# Substitutions in a minibinder against a DUF2147 domain-containing protein

The target is a DUF2147 domain-containing protein from Nitrobacteraceae.

Target sequence: MLIAGTTGALAQSKKPDDIVGIWESDNLKIDMFNAGPEYNARLLWGDKVVEADGKTFKLDAHNPDPSLRSRSLKGIVLIKGLTWKDGKYTGGTLYDGRSGQSYNCDAEVAEGELRLRGYVGVSLLGRTVVFRRASAASGSKS

Starting minibinder: EMSEEEEELYKDIKEAFKSDWIDKDDIYENIKYIMKNLGPSKSFQDATLELLEKKGLYEEAKELRKIIAQ

Co-folded model of the target and the binder:
Amino acid sequence: MLIAGTTGALAQSKKPDDIVGIWESDNLKIDMFNAGPEYNARLLWGDKVVEADGKTFKLDAHNPDPSLRSRSLKGIVLIKGLTWKDGKYTGGTLYDGRSGQSYNCDAEVAEGELRLRGYVGVSLLGRTVVFRRASAASGSKS
Amino acid sequence: EMSEEEEELYKDIKEAFKSDWIDKDDIYENIKYIMKNLGPSKSFQDATLELLEKKGLYEEAKELRKIIAQ
């Protein structure tokens, strides 16, 4: 029987750095990186954070900090503070530049998927988005 | 009357409806889980059903009323 926390016949994340790299969903592309004792992500692209041309990033106009409202959303650190423990990443925050709202954030990595859950209050009140590695071919083999 | 914990949960549900990250389908599924599994007070049930209707989720509220009546 396979380990709980994954839906397929796959191994859990074996190393903290398994989350590192460029991840892509239908609507978002992020660069997850090691930021010391924690893992953060910066925004590479998003369909709701660019203008109608699909390229020009919107401003961070809804940021709670007025001094940041004129900055571009391009490359902002939208995920901060994910801490690896026992195959999972917890304790993070997710910043959404569309609304200026922040959420609690947890993550799991398994079988080439990053499952990122943003939630309000308790983890029950949330949404999980599934990302795949954005590297070249989806058929990368070992 | 809602307990302090239920008032906070209700507030968090209202906040989730303002979310760009959490969509209405996710919120309804979360509420359905709460109603079926956590035994919330009548006051919480009534307030949350009314909130669903205010957000245009009429069929969802109707379905939950049937589930709660079990």

All structures and outcomes here come from computational prediction rather than measurement, and real binding may differ.

## Trial 1: I13V+W21K+D23V

This variant is built from the reference, the best design so far, which is initially the starting minibinder. It is predicted to be much the weaker binder and cannot be placed reliably on the target.

In the reference, binder Ile13 rests against target Leu125, and Asp23 only grazes target Arg127. The binder's loop residue Trp21 lies against target Leu94, Tyr103, Leu116, Gly118 and Val129 and hydrogen-bonds to Arg127. A charged lysine in this largely nonpolar pocket is a likely cause, though the three substitutions cannot be separated.

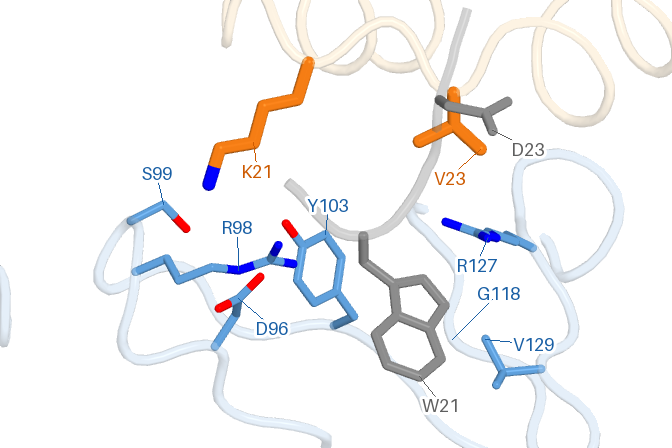
W21K and D23V laid onto the reference pose near target Tyr103, Arg127 and Val129, with old side chains gray, new ones orange and target residues blue. Only one of the repeated predictions is pictured each time, with dashes for its possible hydrogen bonds; a bond that most other predictions lack is treated as absent in the text.

## Trial 2: D12S+E15Y+D20Q

These substitutions push predicted binding sharply downward. Binder Ser12 still meets target Val120, but Tyr15 only leans on target Gln101 and Val120, losing the hydrogen bond from Glu15 to Gln101. Gln20 removes a like charge near target Asp96 and keeps the backbone hydrogen bond to Arg98, but loses the one to Tyr103. Binder Trp21 gains a bond to the target's Gly118 backbone. These mixed changes single out no cause.

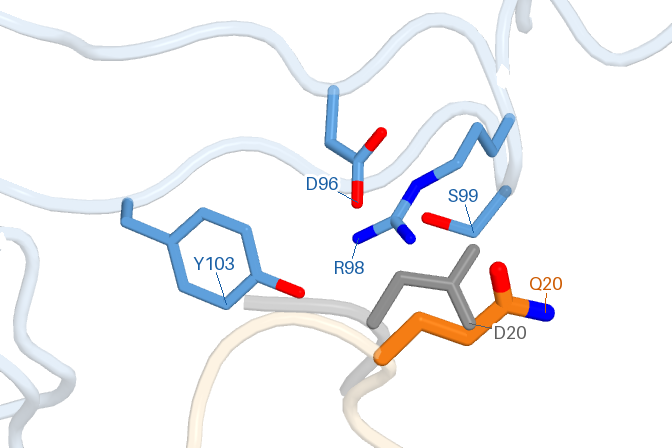
D20Q beside target Asp96, Arg98, Ser99 and Tyr103.

## Trial 3: N30R

The N30R variant shows greatly reduced predicted binding, with no dependable placement. Asn30, in the binder's second helix, touches target Leu125 and hydrogen-bonds to the backbone of Leu124 and Gly126. So close an approach to the target's loop probably leaves little room for a long, charged arginine.

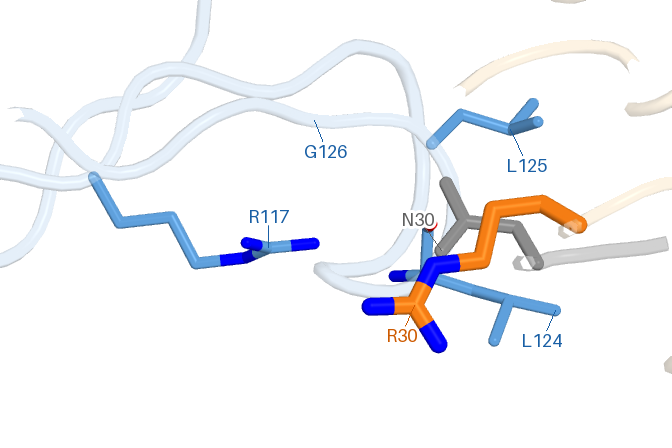
N30R beside target Arg117, Leu124, Leu125 and Gly126.

## Trial 4: S19I+W21L+Y33V

Next to the reference, this variant is predicted to bind far worse, and its position is uncertain. Isoleucine cannot make the side-chain hydrogen bond that binder Ser19 can offer target Tyr103. Leucine lacks the broad ring of Trp21, and valine has less reach than Tyr33, which rests on target Leu124. Any of these could contribute.

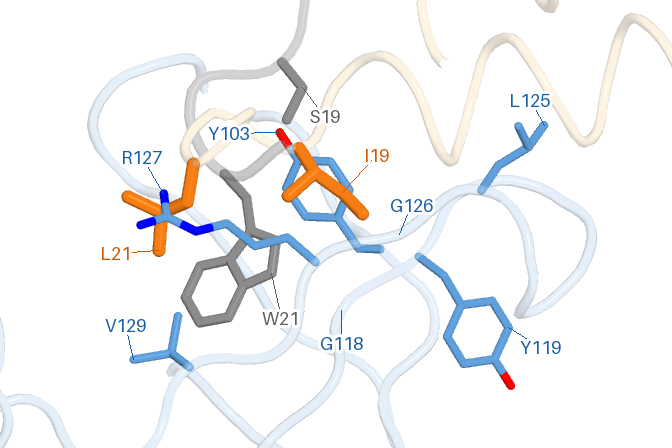
W21L and S19I laid onto the reference pose near target Tyr103, Gly118, Arg127 and Val129.

## Trial 5: A16V

Built from the reference, A16V is predicted to be the stronger binder. Ala16, in the binder's first helix, has no consistent target contact, whereas valine reaches target Val120. The added nonpolar contact appears to outweigh the loss of the hydrogen bond between binder Glu15 and target Gln101. A16V is carried forward in the new reference.

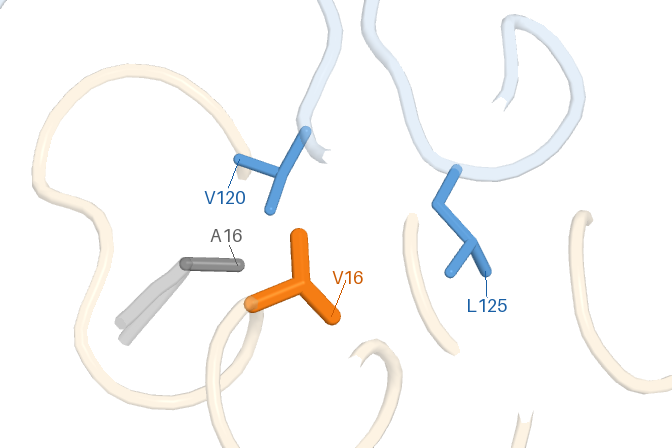
A16V beside target Val120 and Leu125.

## Trial 6: K18H+I22F+I34W

Together these substitutions drive computed binding steeply down, leaving no trustworthy arrangement of the complex. In the reference, binder Lys18 only brushes target Gln101, and Ile34 is at the fringe of Leu124 and Leu125, while Ile22 fits against target Tyr119, Gly126 and Arg127. Large rings in place of the isoleucines may crowd the interface, but no substitution is isolated.

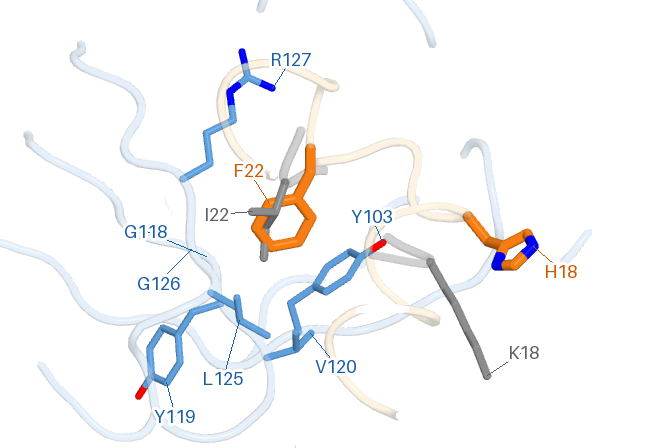
I22F and K18H near target Tyr103, Tyr119, Gly126 and Arg127.

## Trial 7: I13A

The I13A variant shows reduced predicted binding. Binder Ile13 lies firmly against target Leu125, which alanine scarcely reaches. The position seems to need enough hydrocarbon to cover that leucine.

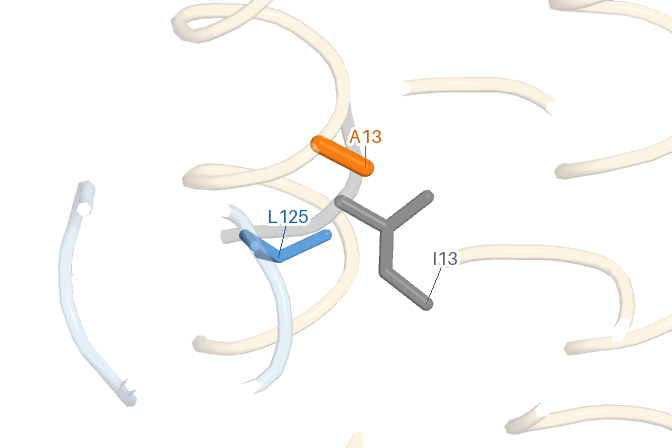
I13A beside target Leu125.

## Trial 8: W21P

Compared with the reference, W21P is expected to bind far worse, and no convincing complex emerges. Binder Trp21 contacts target Leu94, Tyr103, Gly118, Arg127 and Val129, and hydrogen-bonds to Arg127 through both backbone and side chain. Proline would leave much of that pocket empty, and it also constrains the loop and has no backbone NH to donate.

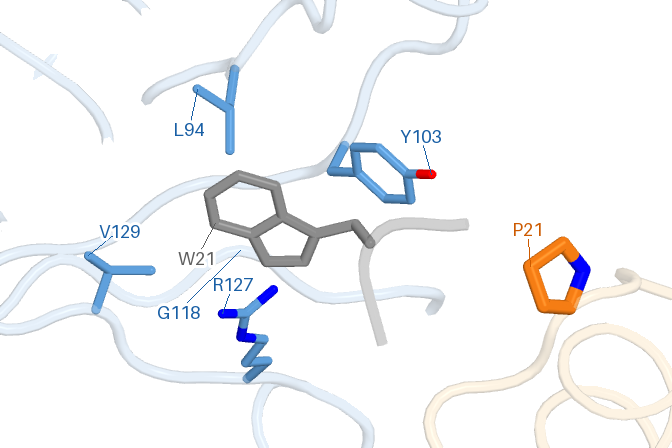
W21P laid onto the reference pose among target Leu94, Tyr103, Gly118, Arg127 and Val129.

## Trial 9: I13K

Made from the reference, I13K is modelled as much the weaker binder, without a settled position on the target. Lysine puts a charge where binder Ile13 covered target Leu125, which cannot compensate it. The penalty exceeds that of alanine, suggesting that charge here costs more than lost bulk.

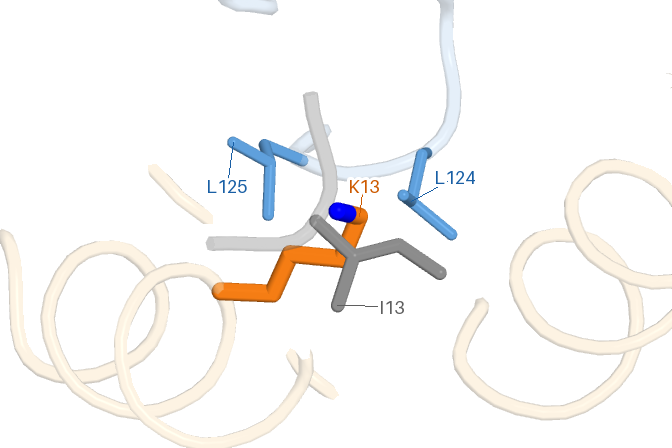
I13K beside target Leu124 and Leu125.

## Trial 10: D20S+W21A+D26Y

This combination sends predicted binding far downward and leaves the placement unresolved. In the reference, binder Asp20 only skims target Arg98, Ser99, Gln101 and Tyr103, and Asp26 lies against target Arg127. Tyrosine removes the negative charge beside that arginine, while Ala21 strips the ring from the pocket. The latter is a plausible main cause, although it is not tested alone.

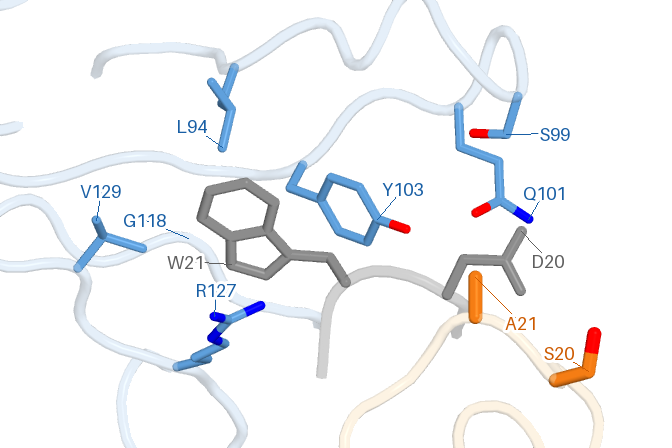
W21A and D20S laid onto the reference pose near target Leu94, Ser99, Tyr103 and Arg127.

## Trial 11: S19T+I22A+D26E

The variant shows a large drop in predicted binding and cannot be positioned with confidence. Thr19 keeps a hydroxyl but adds a branch where binder Ser19 bonds to target Tyr103, and Glu26 lengthens the acid beside target Arg127. Ala22 removes most of the side chain that met target Tyr119, Gly126 and Arg127, and may leave a gap.

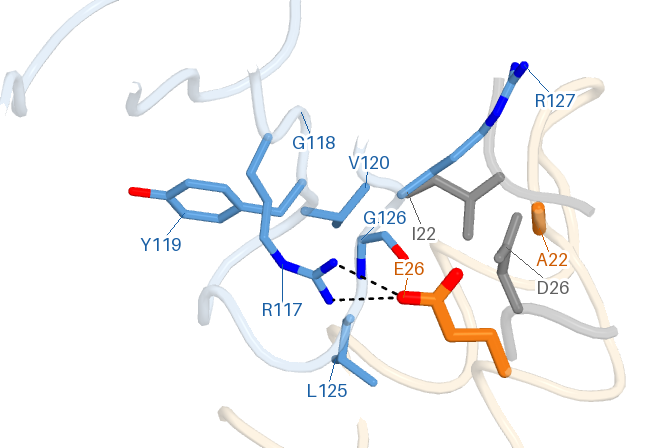
I22A and D26E near target Tyr119, Gly126 and Arg127.

## Trial 12: S19G+I22V+D26E

Beside the reference, this variant is predicted to bind about equally well, and it is not carried forward. Binder Gly19 loses serine's hydrogen bond to target Tyr103, but the Trp21 backbone gains one to that residue. Val22 keeps target Gly126 and Arg127 while giving up Tyr119. Glu26 leaves Arg127 and only grazes Gly126, and binder Asn30 loses its bond to the Gly126 backbone.

Since D26E is tolerated here, the previous trial's loss more likely involves Thr19, Ala22 or both.

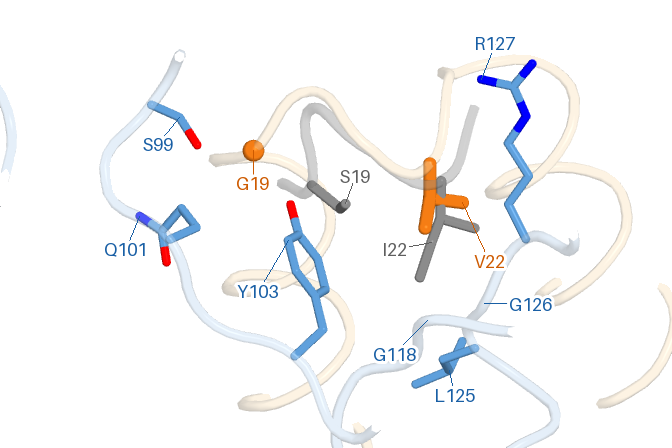
I22V and S19G near target Ser99, Tyr103, Gly126 and Arg127.

## Trial 13: W21F

The W21F variant, built from the reference, is the stronger binder in the prediction. Like tryptophan, binder Phe21 contacts target Leu94, Tyr103, Gly118, Arg127 and Val129 and keeps the backbone hydrogen bond to Arg127. The side-chain bond to the Arg127 backbone disappears, so it seems dispensable.

The contacts do not explain the gain, though the smaller ring may fit more comfortably. Every variant with lysine, leucine, proline or alanine here fares far worse, which points to a preference for an aromatic ring. W21F joins A16V in the reference.

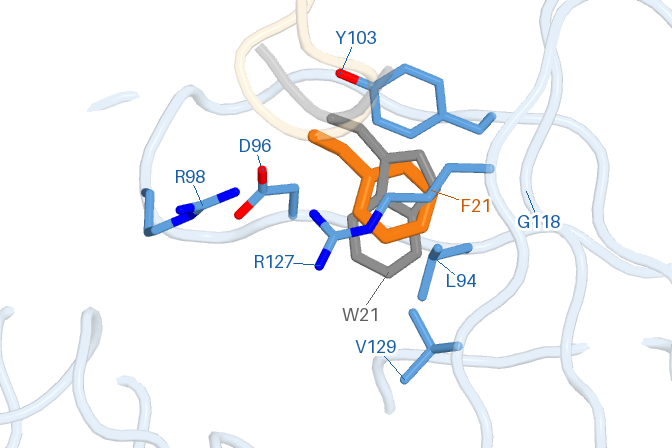
W21F among target Leu94, Tyr103, Gly118, Arg127 and Val129.

## Trial 14: E4P

In effect, E4P moves predicted binding neither up nor down. Neither residue at this position makes a lasting target contact, and proline is often tolerated near the start of a helix. Binder Asp20 loses a backbone hydrogen bond to target Arg98 at no apparent cost. The reference is unchanged.

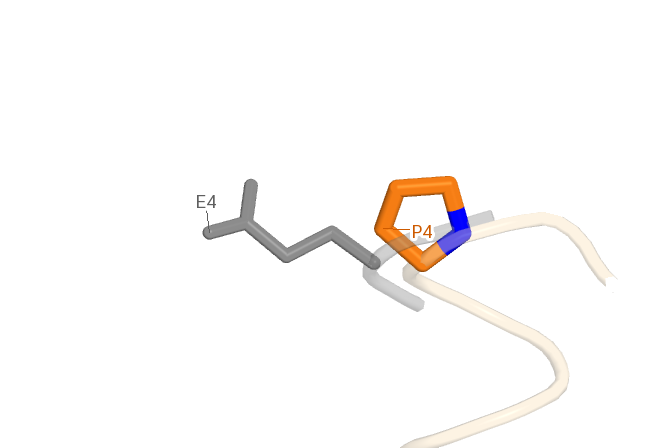
E4P, with no target residue close enough to be drawn.

## Trial 15: L9I

The L9I variant shows weaker computed binding. Binder Leu9 rests against target Leu125, while isoleucine makes only glancing contact. The two are the same size, so shape probably matters: isoleucine branches nearer the backbone and suits a helix somewhat less well.

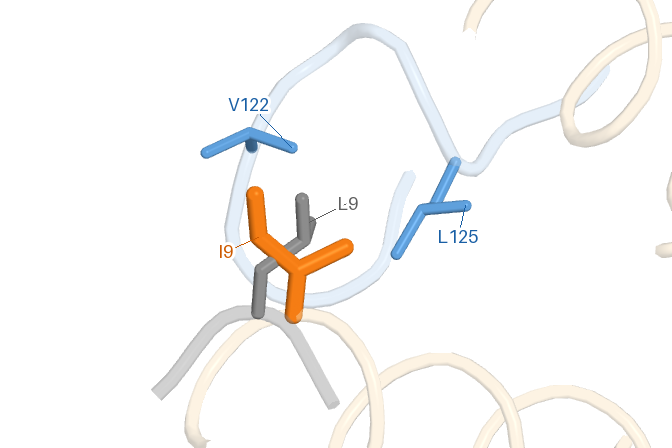
L9I beside target Val122 and Leu125.

## Trial 16: D12E

Relative to the reference, D12E is predicted to bind far worse. Binder Asp12 lightly touches target Val120, Gly121, Val122 and Leu125. Glutamate keeps these faint contacts except with Val120, and binder Glu15 also loses its contact with that valine. A longer acid may disturb the helix's seating on this nonpolar loop, but the contacts hardly account for so large an effect.

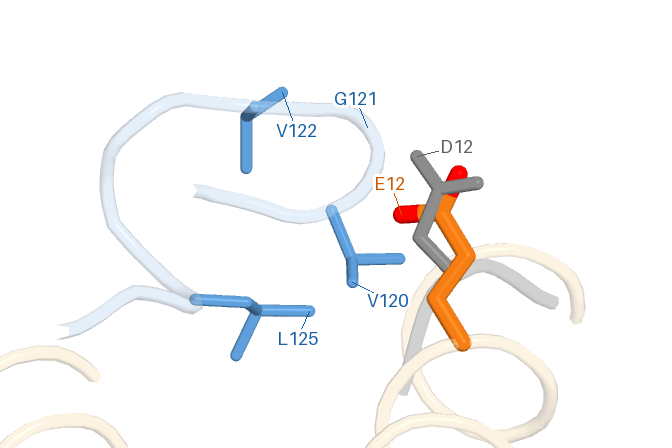
D12E beside target Val120, Gly121, Val122 and Leu125.

## Trial 17: E1S+D20N+N30A

Built from the reference, this variant is expected to be the stronger binder. Binder position 1 has no regular target contact before or after. Asn20 retains the backbone hydrogen bonds to target Arg98 and Gln101 and the contact with Ser99, while removing a charge that lay near target Asp96 in the starting design.

Ala30 gives up the hydrogen bonds to the target's Leu124 and Gly126 backbone and the contact with Leu125, but still meets Leu124. Binder Ile34 now settles against Leu124, while Leu9 loses its contact with Leu125. Less repulsion or a closer fit of the second helix could explain the gain, but no single substitution can be credited. The result does suggest that arginine's problem at position 30 is bulk or charge rather than lost hydrogen bonds. All three substitutions are kept.

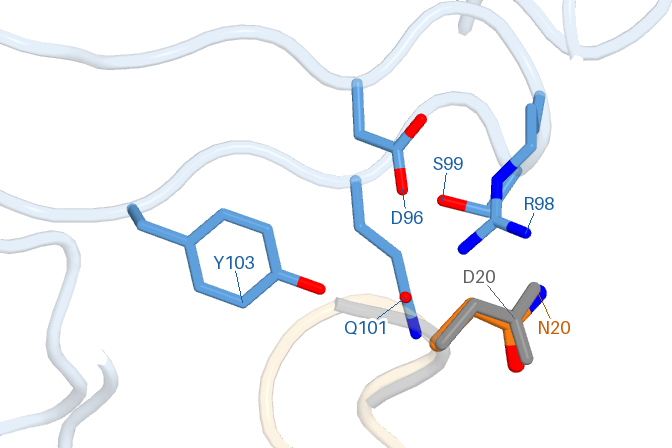
D20N beside target Asp96, Arg98, Ser99, Gln101 and Tyr103.

## The resulting design

The best design overall carries E1S+A16V+D20N+W21F+N30A. It is predicted to bind far better than the starting minibinder, and its interface is modelled with confidence.

Final minibinder: SMSEEEEELYKDIKEVFKSNFIDKDDIYEAIKYIMKNLGPSKSFQDATLELLEKKGLYEEAKELRKIIAQ

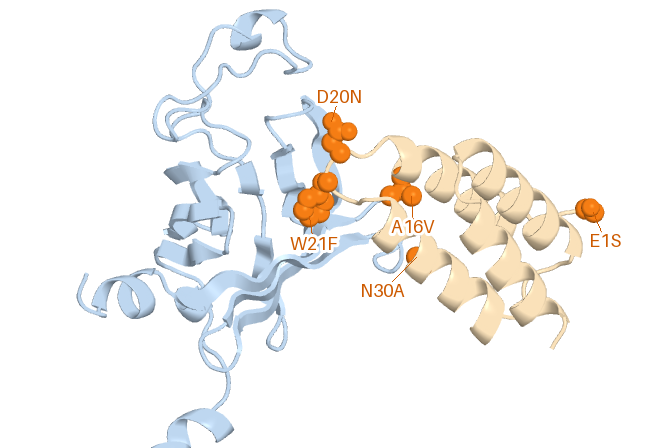
The whole final complex, with the target pale blue, the binder pale orange and side chains that differ from the start as orange spheres.

## What the target wants from a binder

The predictions favor an aromatic ring at binder position 21, phenylalanine over tryptophan, in the pocket formed by target Leu94, Tyr103, Gly118, Arg127 and Val129. Backbone hydrogen bonds from binder positions 18, 20 and 21 to target Gln101, Arg98 and Arg127 hold this stretch in place. Nearby, they favor a small residue at 19 beside target Tyr103 and isoleucine or valine at 22 against target Gly126. Neutral asparagine at 20 suits the best design, although that evidence comes from combined substitutions, as it does for 19 and 22.

The target's loop from Val120 to Leu125 calls for well-fitted nonpolar partners: binder Val16 against Val120, Ile13 against Leu125, and Ala30, Tyr33 and Ile34 around Leu124. Alanine at 30 is likewise supported only in combination.

The predictions argue against a nonaromatic residue at binder position 21, a shortened or positively charged side chain at 13, arginine at 30, glutamate at 12 and isoleucine in place of Leu9. Several side-chain hydrogen bonds are lost as predicted binding improves, so the close fit of nonpolar surfaces appears to matter more.